Scientist: The target is the bacterial tRNA(fMet)-specific endonuclease VapC: MTRTYMLDTSICSFIMREQPEAVLKRLEQAVLRRQRIVVSAITYAEMRFGSTGKKASPRHARLVDAFFRRLDAVLPWDQAAVDAITEIRSALFAVGTPIGPNETAIAGHAIAAGAVLVTNNTREFERVPGLKLEDWVK

The starting binder, a nanobody, is: EVKLVESGGGLVQPGGSLRLSCAASGFISTIAAMGWYRQTPGKQRDLVADITIRGNTNYGDSVKGRFTISRDNTKNTVYLQMNSLKPEDTAVYYCAAISWRNLGNPYWGQGTQVTVSS

This is the structural model for those sequences.
Amino acid sequence: MTRTYMLDTSICSFIMREQPEAVLKRLEQAVLRRQRIVVSAITYAEMRFGSTGKKASPRHARLVDAFFRRLDAVLPWDQAAVDAITEIRSALFAVGTPIGPNETAIAGHAIAAGAVLVTNNTREFERVPGLKLEDWVK
Amino acid sequence: EVKLVESGGGLVQPGGSLRLSCAASGFISTIAAMGWYRQTPGKQRDLVADITIRGNTNYGDSVKGRFTISRDNTKNTVYLQMNSLKPEDTAVYYCAAISWRNLGNPYWGQGTQVTVSS
Repeated sequence: MTRTYMLDTSICSFIMREQPEAVLKRLEQAVLRRQRIVVSAITYAEMRFGSTGKKASPRHARLVDAFFRRLDAVLPWDQAAVDAITEIRSALFAVGTPIGPNETAIAGHAIAAGAVLVTNNTREFERVPGLKLEDWVK
Repeated sequence: EVKLVESGGGLVQPGGSLRLSCAASGFISTIAAMGWYRQTPGKQRDLVADITIRGNTNYGDSVKGRFTISRDNTKNTVYLQMNSLKPEDTAVYYCAAISWRNLGNPYWGQGTQVTVSS
């Protein structure tokens, strides 16, 4: 059964910097097992913006481009993602444990895609019902 | 280390076809993608096509619709089918393998010449 891993921004940055080693080893295992490696369009937008500012180096911009070309997909922010985000936001608000808006969006996108969210921010995401998490840093 | 062996280059008339192949061996477990670049004298290597280990493809604009990249995962071999060849396709074609650990520094084959001429 092919598993889908959705990487958050921090994990993408660790991969590009090739540290910590644990992240690269887990990524390489997933690739060897032919598992699907994706990011949310939200993560893509965030990293793309960081590479196009007046102070961003051309070398960094090329590295960001190389990184995204190796992924299996940049998943679009479609209606299914929005519906999942809305359900999560409502559920977390109802029990008084909201998380940040970007975290809510990425969590909803991961659930809608049937993906395991790869992040080192497990404390915040643990609150999200139905979200599968892995922390590749530890 | 990764070793890349290319084959299939040669001379062909305009409108003709060629099929390039590239077999990877050695320490291949870290390869995220394989593909083809081409270079004419005095220019940088340009992407022709690449394919990820799961089969997602990417093509240079000038070859879309004419070239097809494919991968045989059991042999760690990629193929480039080049149809409707034009004189501007003349170049040395290099196989490349990209590791997640060396995103900006691909492994390269030795290159194979493709010449499209009457």

Where do they meet?

Colleague: Mostly along target helices, where Leu27, Val31, Leu63 and Phe67 offer hydrophobic surface alongside Arg69 and Arg70. Target loops add Arg34, Leu71 and Asp72. Every structure and outcome here is computed rather than measured. Numbering runs sequentially along each chain, not by an antibody scheme. Each variant is compared with the template, the best design so far.

Scientist: Binder Ser29, in CDR1, only grazes target Leu32. Would Ser29 to Asn bind more weakly or more strongly?

Colleague: Probably neither; the predictions are roughly equal. Asn rests against target Leu32 while binder Ile53 loses its packing with target Val31, perhaps an even trade. The template stays.

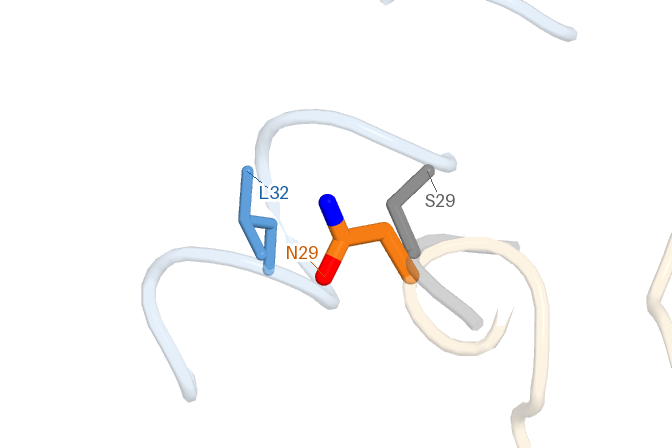
Ser29 to Asn beside target Leu32, with the old side chain gray, the new one orange and target residues blue. Dashes in these pictures mark polar contacts in a single prediction; the text goes by what most predictions agree on, which may be fewer bonds.

Scientist: Binder Trp100, in CDR3, lies against target Ile15, Leu27, Phe67 and Arg70. Judge Trp100 to Val: does binding drop?

Colleague: Yes, predicted binding drops sharply, so Trp stays. No reliable bound arrangement emerges. Valine is presumably too small to replace the broad indole ring.

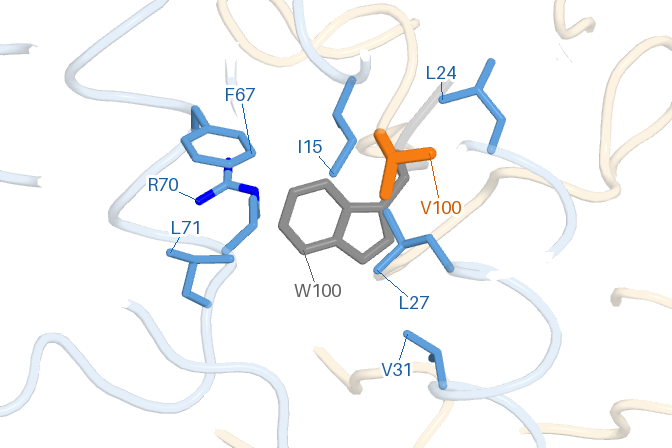
Trp100 to Val among target Ile15, Leu27, Phe67 and Arg70.

Scientist: Back to binder Ser29, at the edge of target Leu32. Could Ser29 to Asp weaken the interaction?

Colleague: Unlikely; it is predicted to stay similar, and Ser remains. The contacts shift as they do with Asn, suggesting that this peripheral spot tolerates a negative charge.

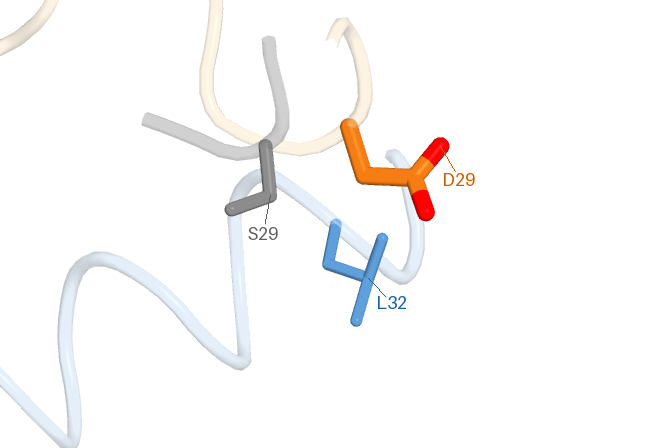
Ser29 to Asp beside target Leu32.

Scientist: Binder Ile98, in CDR3, leans on target Arg70. Can you tell me whether Ile98 to Val improves or worsens binding?

Colleague: Neither; the prediction looks neutral. Val still reaches target Arg70, so the extra carbon seems dispensable. The template keeps Ile.

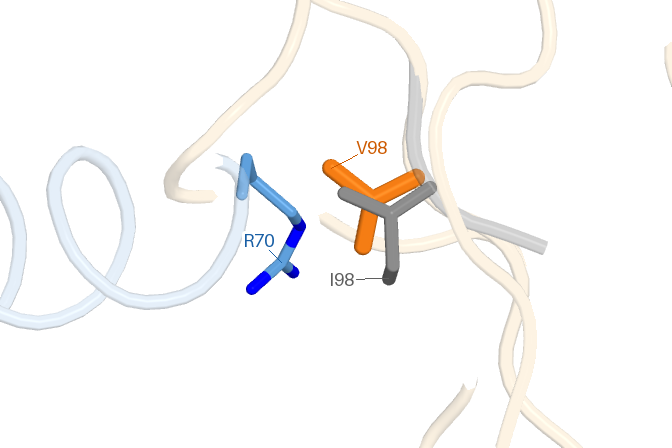
Ile98 to Val beside target Arg70.

Scientist: Binder Ala33, in CDR1, also touches target Arg70. Explain whether Ala33 to Ser gains or loses affinity.

Colleague: It gains predicted affinity and becomes the template. Ser keeps the packing and adds a hydrogen bond to target Arg70, though binder Ile53 eases off target Val31. A small hydroxyl probably suits arginine's polar groups without crowding them.

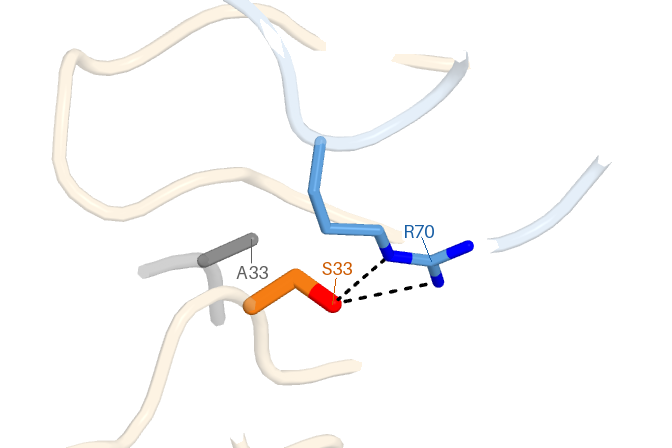
Ala33 to Ser beside target Arg70.

Scientist: Binder Ile53, in CDR2, now just brushes target Val31. Would Ile53 to Thr bind more weakly or more strongly?

Colleague: Roughly equally, by prediction, so Ile stays. Thr makes no lasting target contact, but there is apparently little to lose here.

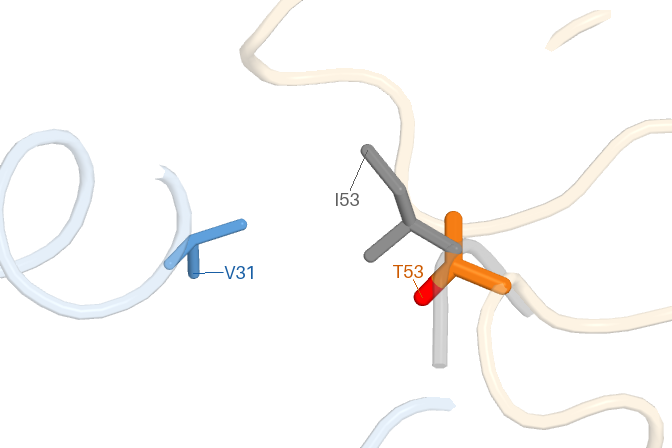
Ile53 to Thr near target Val31.

Scientist: Judge Ile98 to Glu, replacing the binder side chain that rests on target Arg70. Does binding drop?

Colleague: Yes, it is predicted to drop, and Ile remains. Glu forms salt bridges with target Arg69 and Arg70, while binder Ala32 loses contact with the latter. Stripping water from a carboxylate may cost more than those bridges repay.

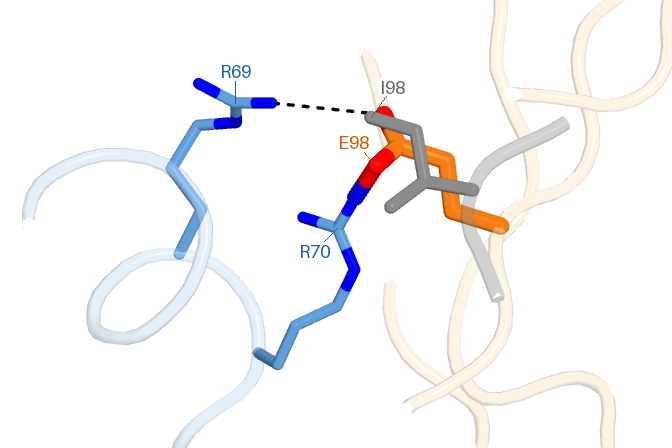
Ile98 to Glu beside target Arg69 and Arg70.

Scientist: Binder Asn56, in CDR2, has a backbone hydrogen bond to target Arg69. Could Asn56 to Lys weaken the interaction?

Colleague: Unlikely; it is expected to strengthen it greatly, and this variant becomes the template. Lys hydrogen-bonds to the backbone of target Arg69 and Leu71. Binder Ile53 gains packing with target Val31 and Arg34, and binder Arg54 with target Arg34. Lysine's length probably brings its amine to backbone carbonyls, which can welcome a positive charge even near arginines.

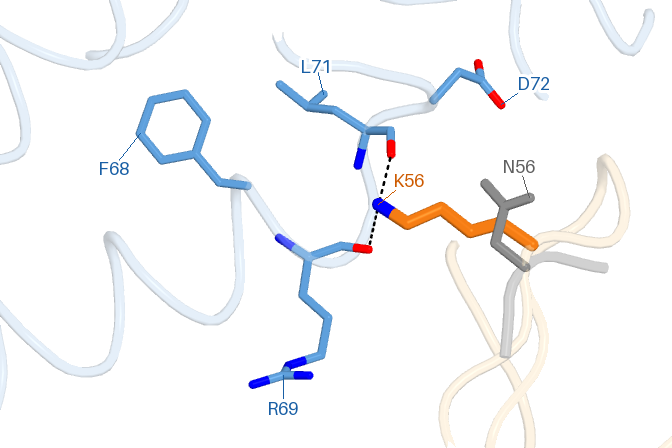
Asn56 to Lys beside target Phe68, Arg69, Leu71 and Asp72.

Scientist: Binder Asn58, also in CDR2, hardly reaches target Arg69. Does Asn58 to Tyr improve or worsen binding?

Colleague: It worsens predicted binding, so Asn stays. Tyr settles against target Arg69, but binder Ile53 and Arg54 lose the packing they just gained. The ring may nudge CDR2 out of place.

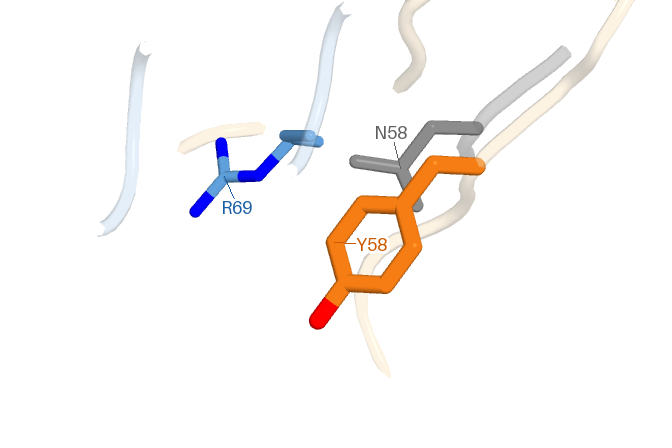
Asn58 to Tyr beside target Arg69.

Scientist: Binder Arg54 forms a salt bridge with target Asp72, hydrogen-bonds to the backbone of target Arg34, and packs against both and the like-charged target Arg36. Does Arg54 to Asn gain or lose affinity?

Colleague: Neither; computed affinity is conserved, and Arg stays. Asn still touches target Arg34 and hydrogen-bonds to target Asp72 and the Gln35 backbone. Those bonds, with less repulsion from target Arg36, may offset the lost salt bridge.

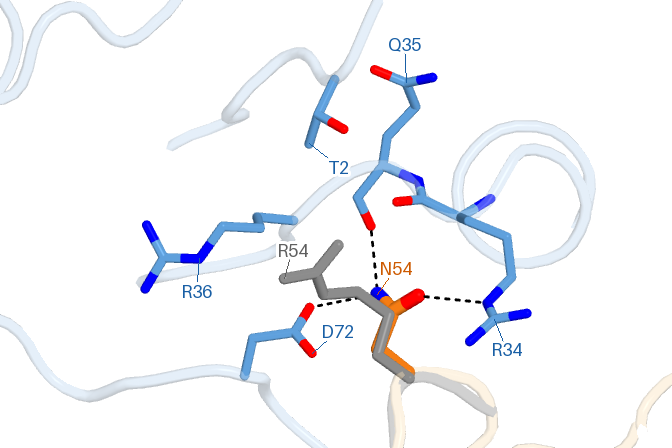
Arg54 to Asn among target Arg34, Gln35, Arg36 and Asp72.

Scientist: Binder Gly104, in CDR3, scarcely meets target Leu63. Would Gly104 to Phe bind more weakly or more strongly?

Colleague: More weakly, the prediction says, so the template is unchanged. Phe lies against target Arg59, Arg62 and Leu63, while binder Ile53 loses its packing with target Arg34. The contacts alone do not explain the decline.

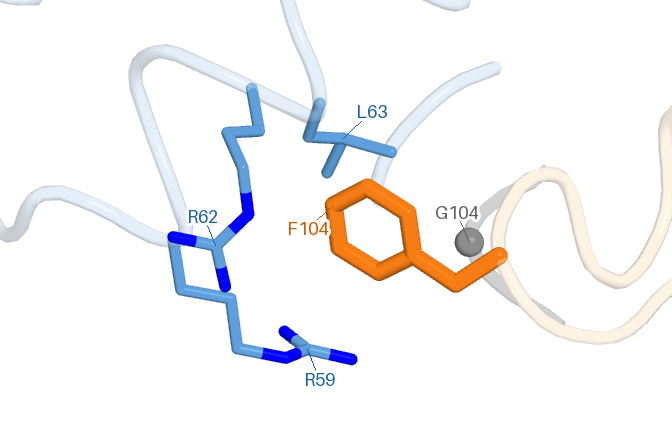
Gly104 to Phe beside target Arg59, Arg62 and Leu63.

Scientist: Binder Ile31, in CDR1, skims target Val31. Judge Ile31 to Thr: does binding drop?

Colleague: Yes, modelled binding drops, and Ile stays. Thr contacts target Val31 and Leu32, and CDR3 gains some packing, but binder Thr30, Ala32 and Ile53 part from target Glu28, Arg70 and Val31, respectively. Ile may help hold CDR1 in shape.

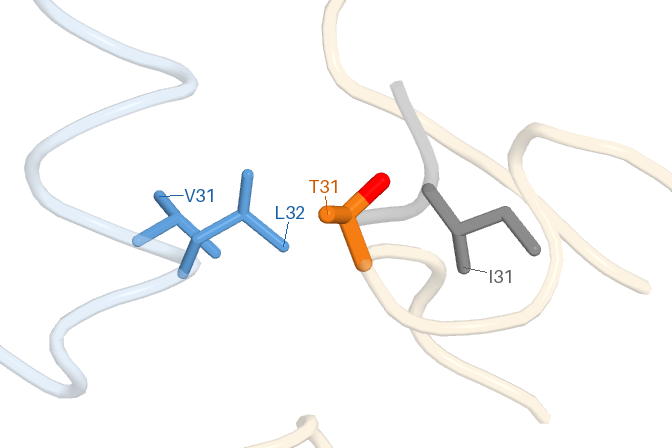
Ile31 to Thr beside target Val31 and Leu32.

Scientist: In this template, binder Ile53 sits against target Val31 and Arg34. Could Ile53 to Trp weaken the interaction?

Colleague: Yes, it is predicted to weaken it severely, so Ile remains. Trp holds on to target Val31 alone, and binder Arg54 loses packing with target Arg34 and Arg36. Although binder Asp50 gains a salt bridge to target Arg69, the ring is probably too bulky beside this target loop.

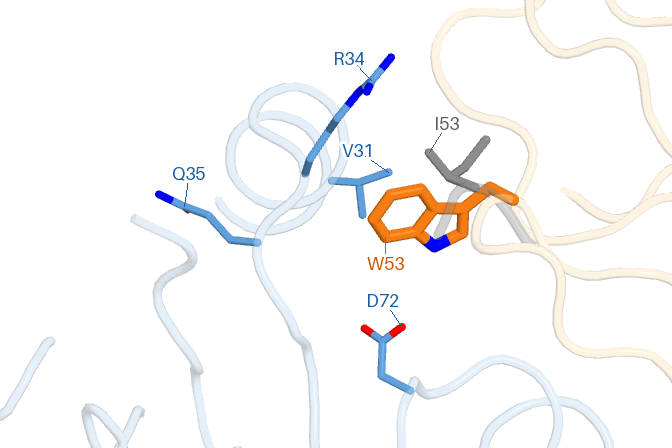
Ile53 to Trp among target Val31, Arg34, Gln35 and Asp72.

Scientist: Binder Arg54 still bonds to target Asp72 and the Arg34 backbone. Can you tell me whether Arg54 to Thr improves or worsens binding?

Colleague: It worsens it in the prediction, and Arg stays. Thr touches both residues and hydrogen-bonds to target Asp72. Unlike Arg or Asn, however, it makes no bond to the target backbone, which may be the important difference.

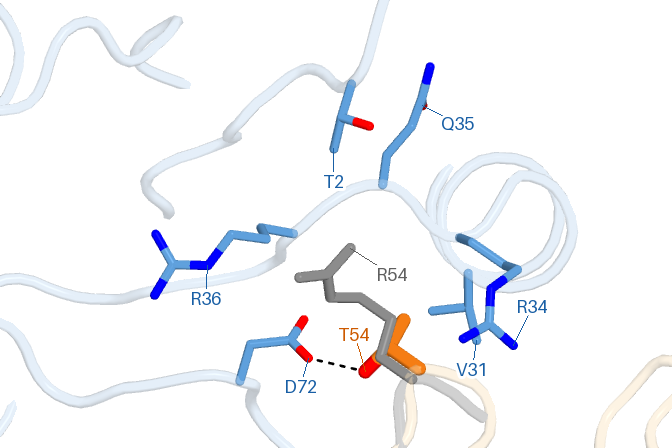
Arg54 to Thr among target Arg34, Gln35, Arg36 and Asp72.

Scientist: Binder Trp100 now covers target Leu27, Val31, Phe67 and Arg70. Explain whether Trp100 to Asp gains or loses affinity.

Colleague: It loses a great deal of predicted affinity, and the binder cannot be placed with confidence. Trp stays. A short, charged side chain is probably a poor match for this largely hydrophobic patch, even with an arginine nearby.

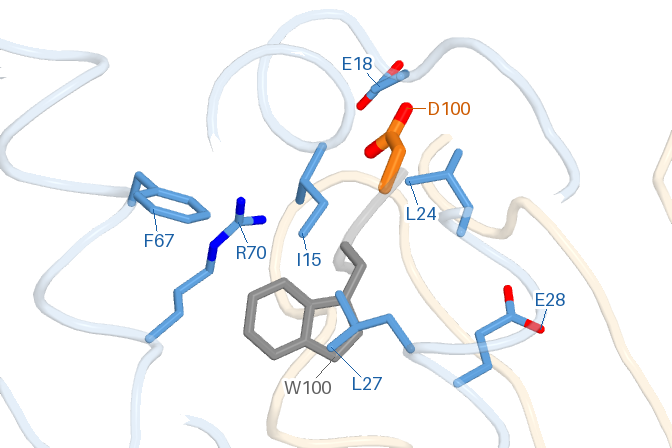
Trp100 to Asp among target Leu27, Phe67 and Arg70.

Scientist: Would Ile53 to Val, trimming the binder side chain against target Val31 and Arg34, bind more weakly or more strongly?

Colleague: Probably neither; expected binding is about equal, so Ile stays. Val retains only the contact with target Val31, which seems sufficient for a compact side chain.

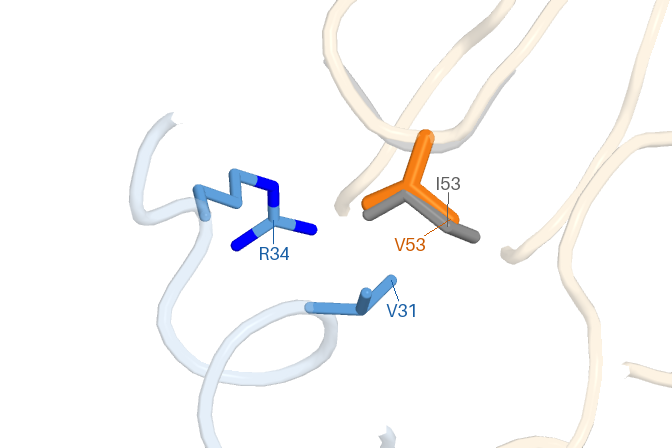
Ile53 to Val beside target Val31 and Arg34.

Scientist: Binder Gly104 still makes only glancing contact with target Leu63. Judge Gly104 to Leu: does binding drop?

Colleague: No, predicted binding climbs, and the mutation joins the template. Leu meets target Arg59, Arg62 and Leu63, while binder Ile53 loses its packing with target Arg34. Both also happen with Phe, so shape may be the difference: a flexible aliphatic group may fit the arginine stems and leucine better than a rigid ring.

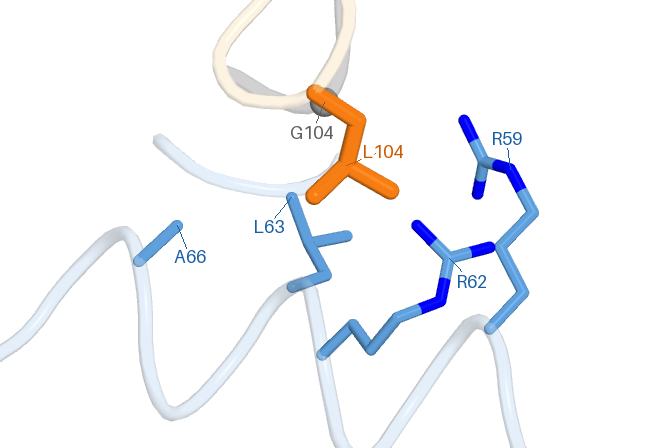
Gly104 to Leu beside target Arg59, Arg62, Leu63 and Ala66.

Scientist: Which design is best overall?

Colleague: The one combining Ala33 to Ser, Asn56 to Lys and Gly104 to Leu. It is predicted to bind far better than the start, with a confidently modelled interface.

Its sequence is: EVKLVESGGGLVQPGGSLRLSCAASGFISTIASMGWYRQTPGKQRDLVADITIRGKTNYGDSVKGRFTISRDNTKNTVYLQMNSLKPEDTAVYYCAAISWRNLLNPYWGQGTQVTVSS

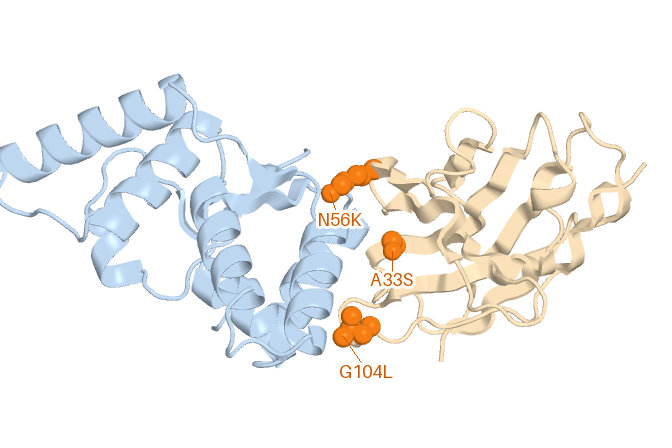
The final complex, with the target pale blue, the binder pale orange and side chains that differ from the start as orange spheres.

Scientist: What does this target want from a binder?

Colleague: In CDR3, the predictions favor a large aromatic, Trp100, over target Leu27, Val31 and Phe67, with Ile or Val at 98 and an aliphatic Leu at 104. Binder Arg101 pairs with target Glu21 and Glu28, and binder Leu103 covers target Leu63 and Phe67, though no variant tests either.

Elsewhere they favor well-placed hydrogen bonds: binder Ser33 to target Arg70, binder Lys56 to the backbone of target Phe68, Arg69 and Leu71, and Arg or Asn at binder position 54 to both target Asp72 and the nearby loop backbone. Binder position 29 tolerates small polar residues, and 53 compact ones.

In the binder, the predictions argue most strongly against Val or Asp at 100 and Trp at 53. They also disfavor Thr at 31 or 54, Glu at 98, Tyr at 58 and Phe at 104, although several of those add target contacts.